Interviewer: This site mixes greasy side chains, acidic groups and exposed backbone, so a binder must cover nonpolar surface without stranding polar atoms. The target is a DUF2442 domain-containing protein from Bacillota: MAKISYVATCADPEGGTLGTLLDIHFHNGQVLLLSLKSKQDDPDFLRLYRNGKLSFPETDGEGIYWRDGPRLSLSEVMEMARET

The starting antibody Fv is: VH: QVQLVQSGAEVKKPGSSVKVSCKASGGTFSNLAISWVRQAPGQGLEWMGWINAKYDVTNYAQKFQGRVIITADESSNTAYMELNSLKSEDTAVYYCAKYTIKIRTLDLNSELEMKVIWGQGTMVTVSS VL: DIVLTQTPLSLPVSLGDQASISCRSSQSLLELGQSHNLHWYLQKPGQSPKLLIYKVSNRASGVPDRFSGSGSGTDFTLKISRVEAEDLGVYFCSQLLSNGIQTFGAGTKLELK

This is the structural model for those sequences.
Amino acid sequence: MAKISYVATCADPEGGTLGTLLDIHFHNGQVLLLSLKSKQDDPDFLRLYRNGKLSFPETDGEGIYWRDGPRLSLSEVMEMARET
Amino acid sequence: QVQLVQSGAEVKKPGSSVKVSCKASGGTFSNLAISWVRQAPGQGLEWMGWINAKYDVTNYAQKFQGRVIITADESSNTAYMELNSLKSEDTAVYYCAKYTIKIRTLDLNSELEMKVIWGQGTMVTVSS
Amino acid sequence: DIVLTQTPLSLPVSLGDQASISCRSSQSLLELGQSHNLHWYLQKPGQSPKLLIYKVSNRASGVPDRFSGSGSGTDFTLKISRVEAEDLGVYFCSQLLSNGIQTFGAGTKLELK
Repeated sequence: MAKISYVATCADPEGGTLGTLLDIHFHNGQVLLLSLKSKQDDPDFLRLYRNGKLSFPETDGEGIYWRDGPRLSLSEVMEMARET
Repeated sequence: QVQLVQSGAEVKKPGSSVKVSCKASGGTFSNLAISWVRQAPGQGLEWMGWINAKYDVTNYAQKFQGRVIITADESSNTAYMELNSLKSEDTAVYYCAKYTIKIRTLDLNSELEMKVIWGQGTMVTVSS
Repeated sequence: DIVLTQTPLSLPVSLGDQASISCRSSQSLLELGQSHNLHWYLQKPGQSPKLLIYKVSNRASGVPDRFSGSGSGTDFTLKISRVEAEDLGVYFCSQLLSNGIQTFGAGTKLELK
């Protein structure tokens, strides 16, 4: 199972209400750009968006999280990627 | 292709206000998100603020907080930037800009193409 | 807040020269989760800015291959392998965050000697 090496954000002004892509880099060299459109009605993600913190995701290698905020597991990331 | 067309040049007196429009036309988009950037004569680019019209969320540069109001009208695909209490230092070209992203993902690998569409600019001259 | 510092502010060249422009971030973009959100613009006199390079190293549509970008962390570079007259103007590095916040470098004027 590939682990996340690091995560960053890209602006996505056309790609949904949160305007954000996760730029996910795996240790095996894969790069996945993941739309947060599926989270556009999630109150935790809307709060991150409104307070400017959505751009600062972190990773522990097995998920993506925001300080004092929501977490996306690796399985959730993969499920979100298949939906696109 | 989306195009951004801005309102015409304005000459203003100190202490007054200006409201610049930015109409997005052509193409289809689900959200009107517009950034505002100005450039004083001979100077660099200065970000002023941004609006996401769907969520009615604005972010302003600290320098302009309290003087700038950015609004949008989704029905006409038009954004507005109003700058109050004008000073001679506010003489500049005011731009709106919109970023466009295309993504292709194959086998959990993604490629991204970014484009930026700028309005033609609106000259605002503040003189007594 | 991120400050982008460009050097040099003025770069006199002869046509056909190589040119190199630096952009330094006050904080590591990698530590801020922003390692790929650094872009370059060219503004010719009397025109709106034009996107040249996005996400550090990707050429925008229609940009000739004599332009290249590189860098990571705090240090980013734009190179022009053979300057042509159409390349003259002011180059800006920029960062764009997902919430629409932008930062610009002060610009580098590429001009004839």

Designer: All structures and binding changes here are computed, not measured. Numbering is sequential along each chain. Binder residues carry HC (heavy chain) or LC (light chain); unlabelled residues are the target's.

Interviewer: HC N52, in CDR-H2, packs against and hydrogen-bonds to Y49. Would N to D at position 52 be a gain or a loss?

Designer: A predicted gain, so this becomes the working design. Aspartate keeps the Y49 bond, touches G15 and bonds to the G16 backbone, probably steadying that loop.

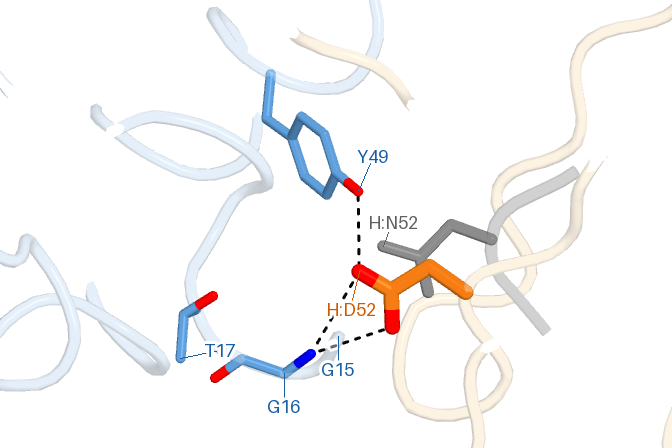
HC N to D at position 52 near G15, G16 and Y49, with the old side chain gray, the new orange and target residues blue. The close-ups each come from a single predicted structure, whose polar contacts are dashed; the text goes by what most predictions agree on, which may be fewer bonds.

Interviewer: HC L112, in CDR-H3, grazes L21 and L33. Might L to K at position 112 bind more poorly?

Designer: Yes, poorer binding is expected. Lysine lies against L33, where its charge may lack a partner in this pose.

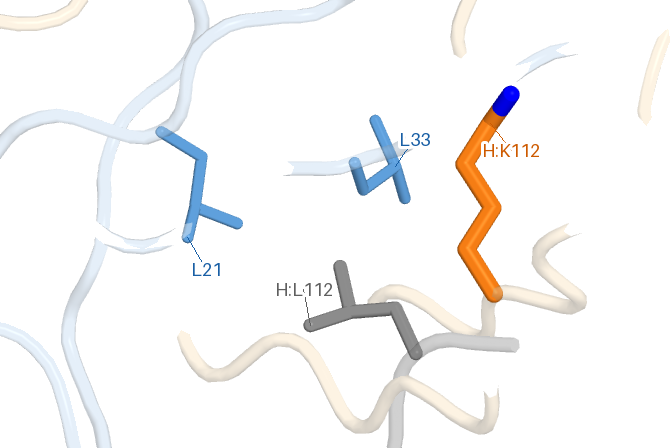
HC L to K at position 112, with L21 and L33.

Interviewer: HC S110 pairs backbones with V31, touches L32 and L33, and bonds to the L33 backbone. LC Q34 bonds to T9. Is HC S to L at position 110, with LC Q to Y at position 34, a stronger or weaker candidate?

Designer: Weaker, the predictions suggest. Leucine keeps only the L33 packing, and tyrosine merely skims the T9 area. Lost hydrogen bonds probably matter, though either mutation could be responsible.

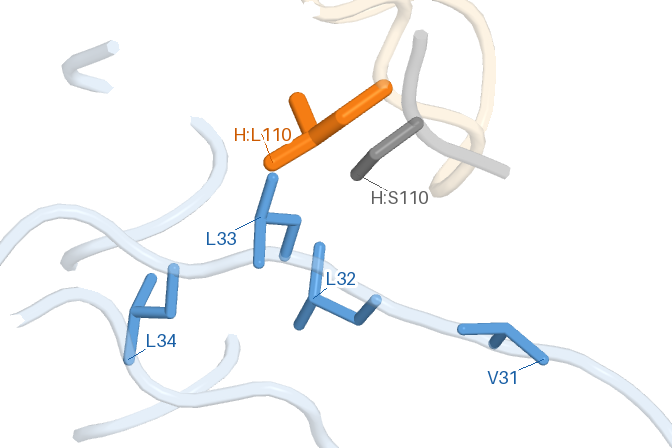
HC S to L at position 110, with V31, L32 and L33.

Interviewer: HC I101 rests against D12 and L21. True or false: I to L at position 101 weakens binding.

Designer: False; it should bind just as well. Leucine trades L21 for P13 and adds a backbone bond to E14, apparently an even exchange. Isoleucine stays.

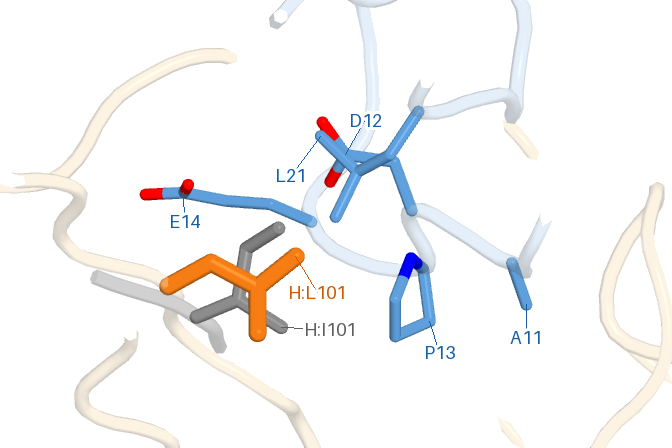
HC I to L at position 101, with D12, P13, E14 and L21.

Interviewer: HC I103 sits against L21. What's the verdict on I to P at position 103?

Designer: Unfavorable: much weaker predicted binding. Proline hardly reaches L21 or L33, and HC D52 loses G15 and G16. The ring probably fills this hydrophobic patch poorly and constrains CDR-H3.

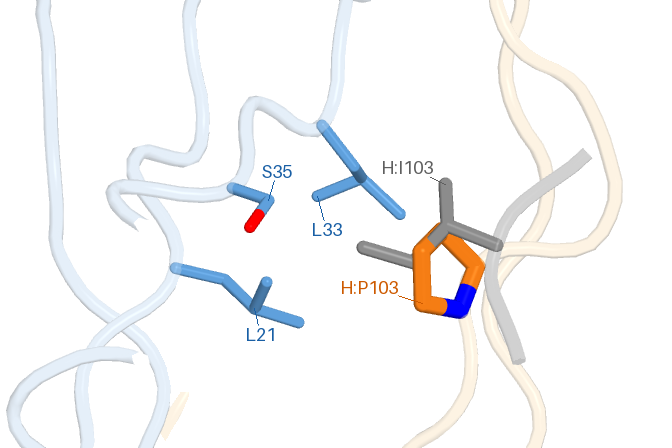
HC I to P at position 103, with L21 and L33.

Interviewer: HC Y55 touches G16, L18, Q40, L46 and Y49, bonds to the G16 and Q40 backbones, and bonds to R50 through its own backbone. Is Y to D at position 55 a gain or a loss?

Designer: Neither, as modelled, so tyrosine remains. Aspartate gives up Q40 and L46 but keeps R50, and new bonds to the T17 and L18 backbones may compensate.

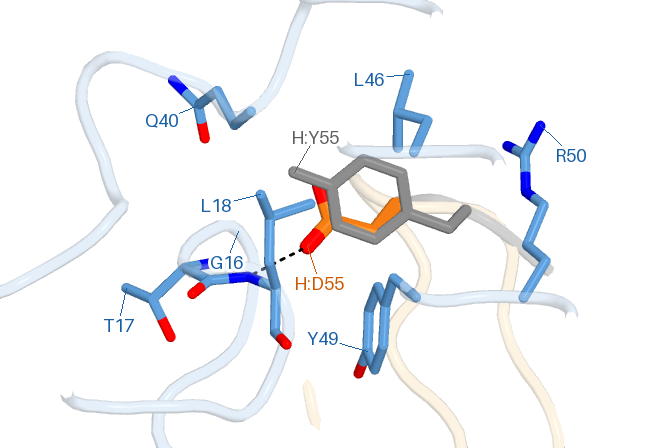
HC Y to D at position 55, with T17, L18, Y49 and R50.

Interviewer: HC L108 contacts Q30 and M78, while HC S110 holds the V31 to L33 strand. Might L to R at position 108, with S to G at position 110, bind more poorly?

Designer: Yes, that is the prediction. Arginine finds no lasting contact, and glycine only brushes L33. Losing both nonpolar packing and strand pairing is a plausible cause.

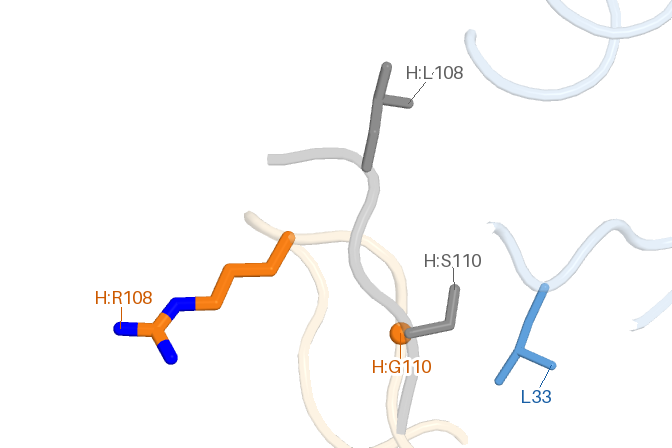
HC L to R at position 108 and S to G at position 110 near L33, with the old binder overlaid on the new pose.

Interviewer: LC N37 and LC S98 both lie loosely near T9, C10 and A11. Do N to D at position 37 and S to L at position 98 make a stronger or weaker candidate?

Designer: Stronger, by prediction, and both enter the working design. Aspartate bonds to the A11 backbone, while leucine packs against C10, A11 and S55. Together they seem to tighten a loose region, though their shares are unknown.

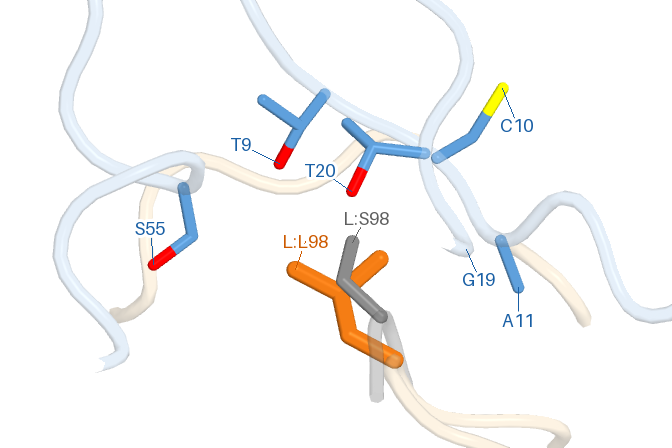
LC S to L at position 98, with C10, A11 and S55.

Interviewer: HC Y55 still spans G16, L18, L46 and Y49, with bonds to G16, Q40 and R50. True or false: Y to H at position 55 weakens binding.

Designer: False; predicted binding is similar, and the working design stands. Histidine loses L18 and the G16 bond but keeps the rest, so a smaller ring apparently suffices.

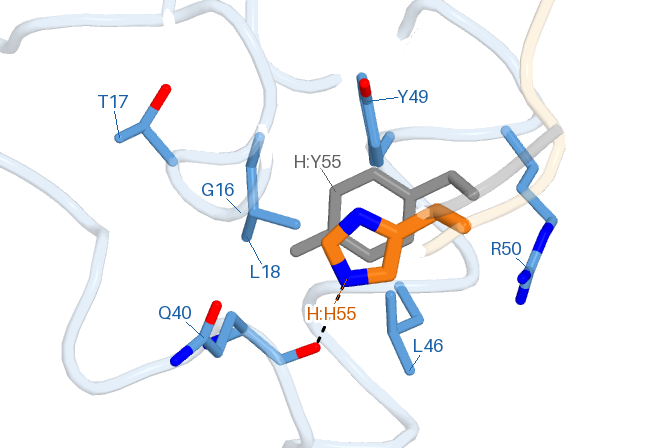
HC Y to H at position 55, with G16, Q40, L46, Y49 and R50.

Interviewer: HC Y55 has those same contacts, HC L112 grazes L21 and L33, and LC G33 pairs backbones with T9. What's the verdict on HC Y to H at position 55, HC L to K at position 112 and LC G to N at position 33 together?

Designer: Favorable: stronger predicted binding, so all three carry forward. Histidine holds Q40, L46, Y49 and R50. Lysine now touches C10 and bonds to the A11 backbone, a polar partner it lacked before. Asparagine keeps T9 and adds A8 packing and a V7 backbone bond. That fuller grip on the strand may explain the gain, but no mutation can claim it alone.

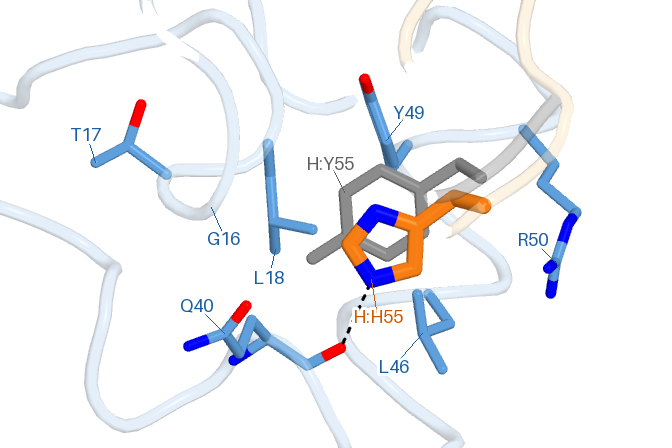
HC Y to H at position 55, with Q40, L46, Y49 and R50.

Interviewer: HC Y99 and LC L96 press on P13; LC S35 pairs backbones with T9 and bonds to D23. Would HC Y to H at position 99, LC S to R at position 35 and LC L to F at position 96 be a gain or a loss?

Designer: A large predicted loss. Both new rings still meet P13, but arginine abandons T9 and D23 for Y6. Those broken bonds are suspects, although nothing isolates them.

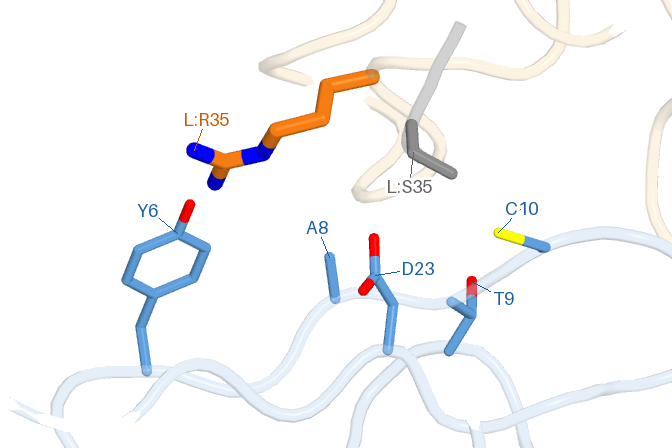
LC S to R at position 35, with Y6, T9 and D23.

Interviewer: HC S30, in CDR-H1, just brushes K37. Might S to Q at position 30 bind more poorly?

Designer: No; binding should be similar. Glutamine makes no stable contact, suggesting a peripheral position. Serine stays.

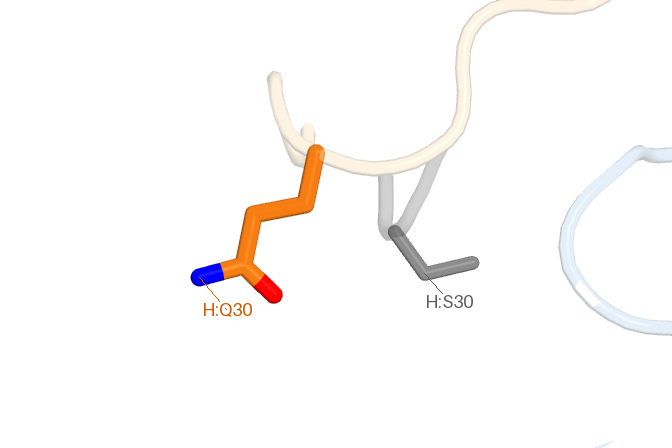
HC S to Q at position 30, with the old binder overlaid on the new pose and no target residue close enough to draw.

Interviewer: HC V57 touches Y49, HC I103 covers L21 and L33, and LC S35 holds T9 and D23. Take HC V to I at position 57, HC I to Y at position 103 and LC S to G at position 35. Stronger or weaker?

Designer: Much weaker, as computed. Isoleucine adds R50, tyrosine swaps L33 for the target's S35, and glycine keeps T9 but loses D23. Poorer hydrophobic fit and the missing bond could both contribute.

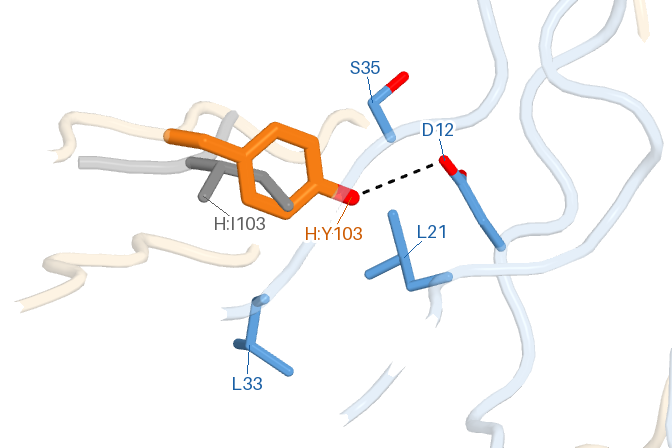
HC I to Y at position 103, with target L21, L33 and S35.

Interviewer: HC S30 brushes K37, HC A33 skims P13 through G15, and HC L108 contacts Q30 and M78. True or false: S to N at position 30, A to L at position 33 and L to F at position 108 together weaken binding.

Designer: True; the predicted drop is large. Asparagine has no lasting contact, leucine packs along P13 through G15, and phenylalanine adds F26. Elsewhere, HC W50 loses its P13 bond and HC K112 loses C10. Crowding is possible, but the contacts don't settle the cause.

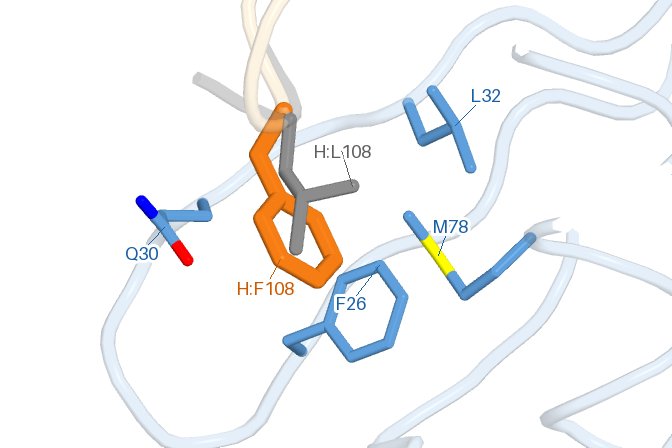
HC L to F at position 108, with F26, Q30 and M78.

Interviewer: HC Y99 rests on P13. What's the verdict on Y to L at position 99?

Designer: Indifferent: no real predicted change, so tyrosine stays. Leucine also covers P13, which suggests an aromatic ring is optional.

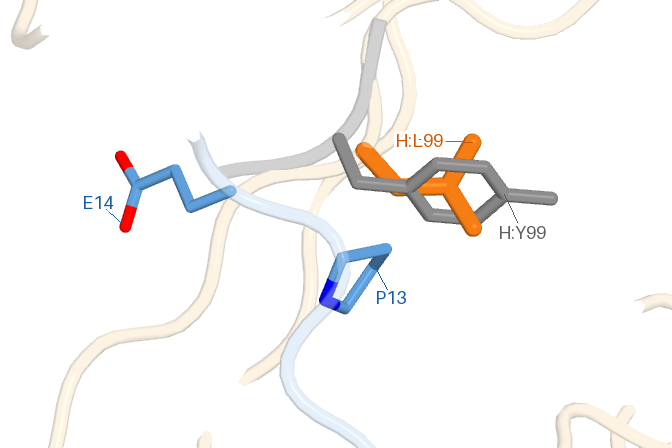
HC Y to L at position 99, with P13 and E14.

Interviewer: HC T100 lightly touches E14. Would T to R at position 100 be a gain or a loss?

Designer: Neither, in the prediction, and threonine remains. Arginine forms a salt bridge with E14, but the cost of shedding water may cancel its benefit.

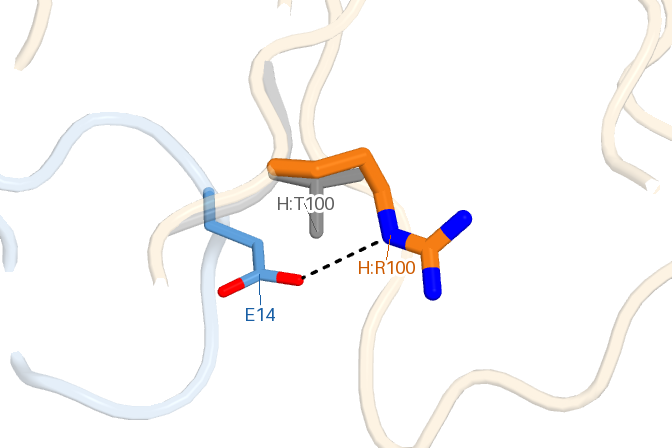
HC T to R at position 100, with E14.

Interviewer: Which design comes out best?

Designer: The one carrying HC D52, H55 and K112 with LC N33, D37 and L98. It is predicted to bind far better than the start, with a confidently modelled interface: VH: QVQLVQSGAEVKKPGSSVKVSCKASGGTFSNLAISWVRQAPGQGLEWMGWIDAKHDVTNYAQKFQGRVIITADESSNTAYMELNSLKSEDTAVYYCAKYTIKIRTLDLNSEKEMKVIWGQGTMVTVSS VL: DIVLTQTPLSLPVSLGDQASISCRSSQSLLELNQSHDLHWYLQKPGQSPKLLIYKVSNRASGVPDRFSGSGSGTDFTLKISRVEAEDLGVYFCSQLLLNGIQTFGAGTKLELK

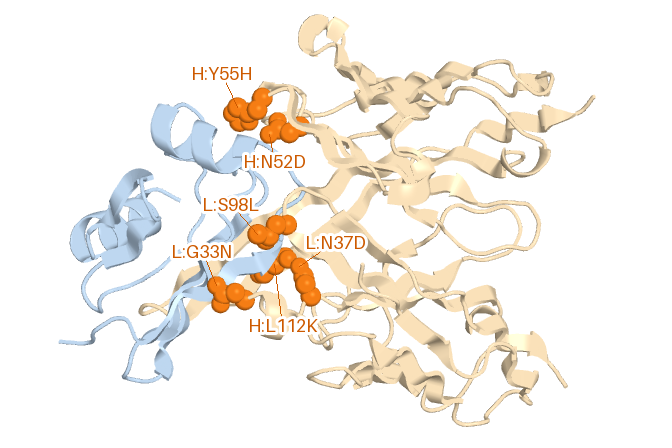
The final complex, with the target pale blue, the binder pale orange and side chains differing from the start as orange spheres.

Interviewer: What does this target want from a binder?

Designer: The predictions favor hydrogen bonds along its exposed strands, backed by moderately sized nonpolar side chains. HC S110 holds V31 through L33, and LC S35 holds T9 and D23; every variant replacing either serine fares worse, though always alongside other mutations. LC N33 and HC K112 supply polar partners for the V7 to A11 backbone, though lysine appears to depend on its surroundings.

They also favor HC I103 over L21 and L33, HC L108 against M78, LC L98 beside C10, and HC D52 bonding to Y49. HC positions 55, 99 and 101 tolerate the single substitutions tried. Avoid proline at HC 103, be wary of added bulk at HC 33, 103 and 108, and don't assume that an extra contact or salt bridge improves predicted binding.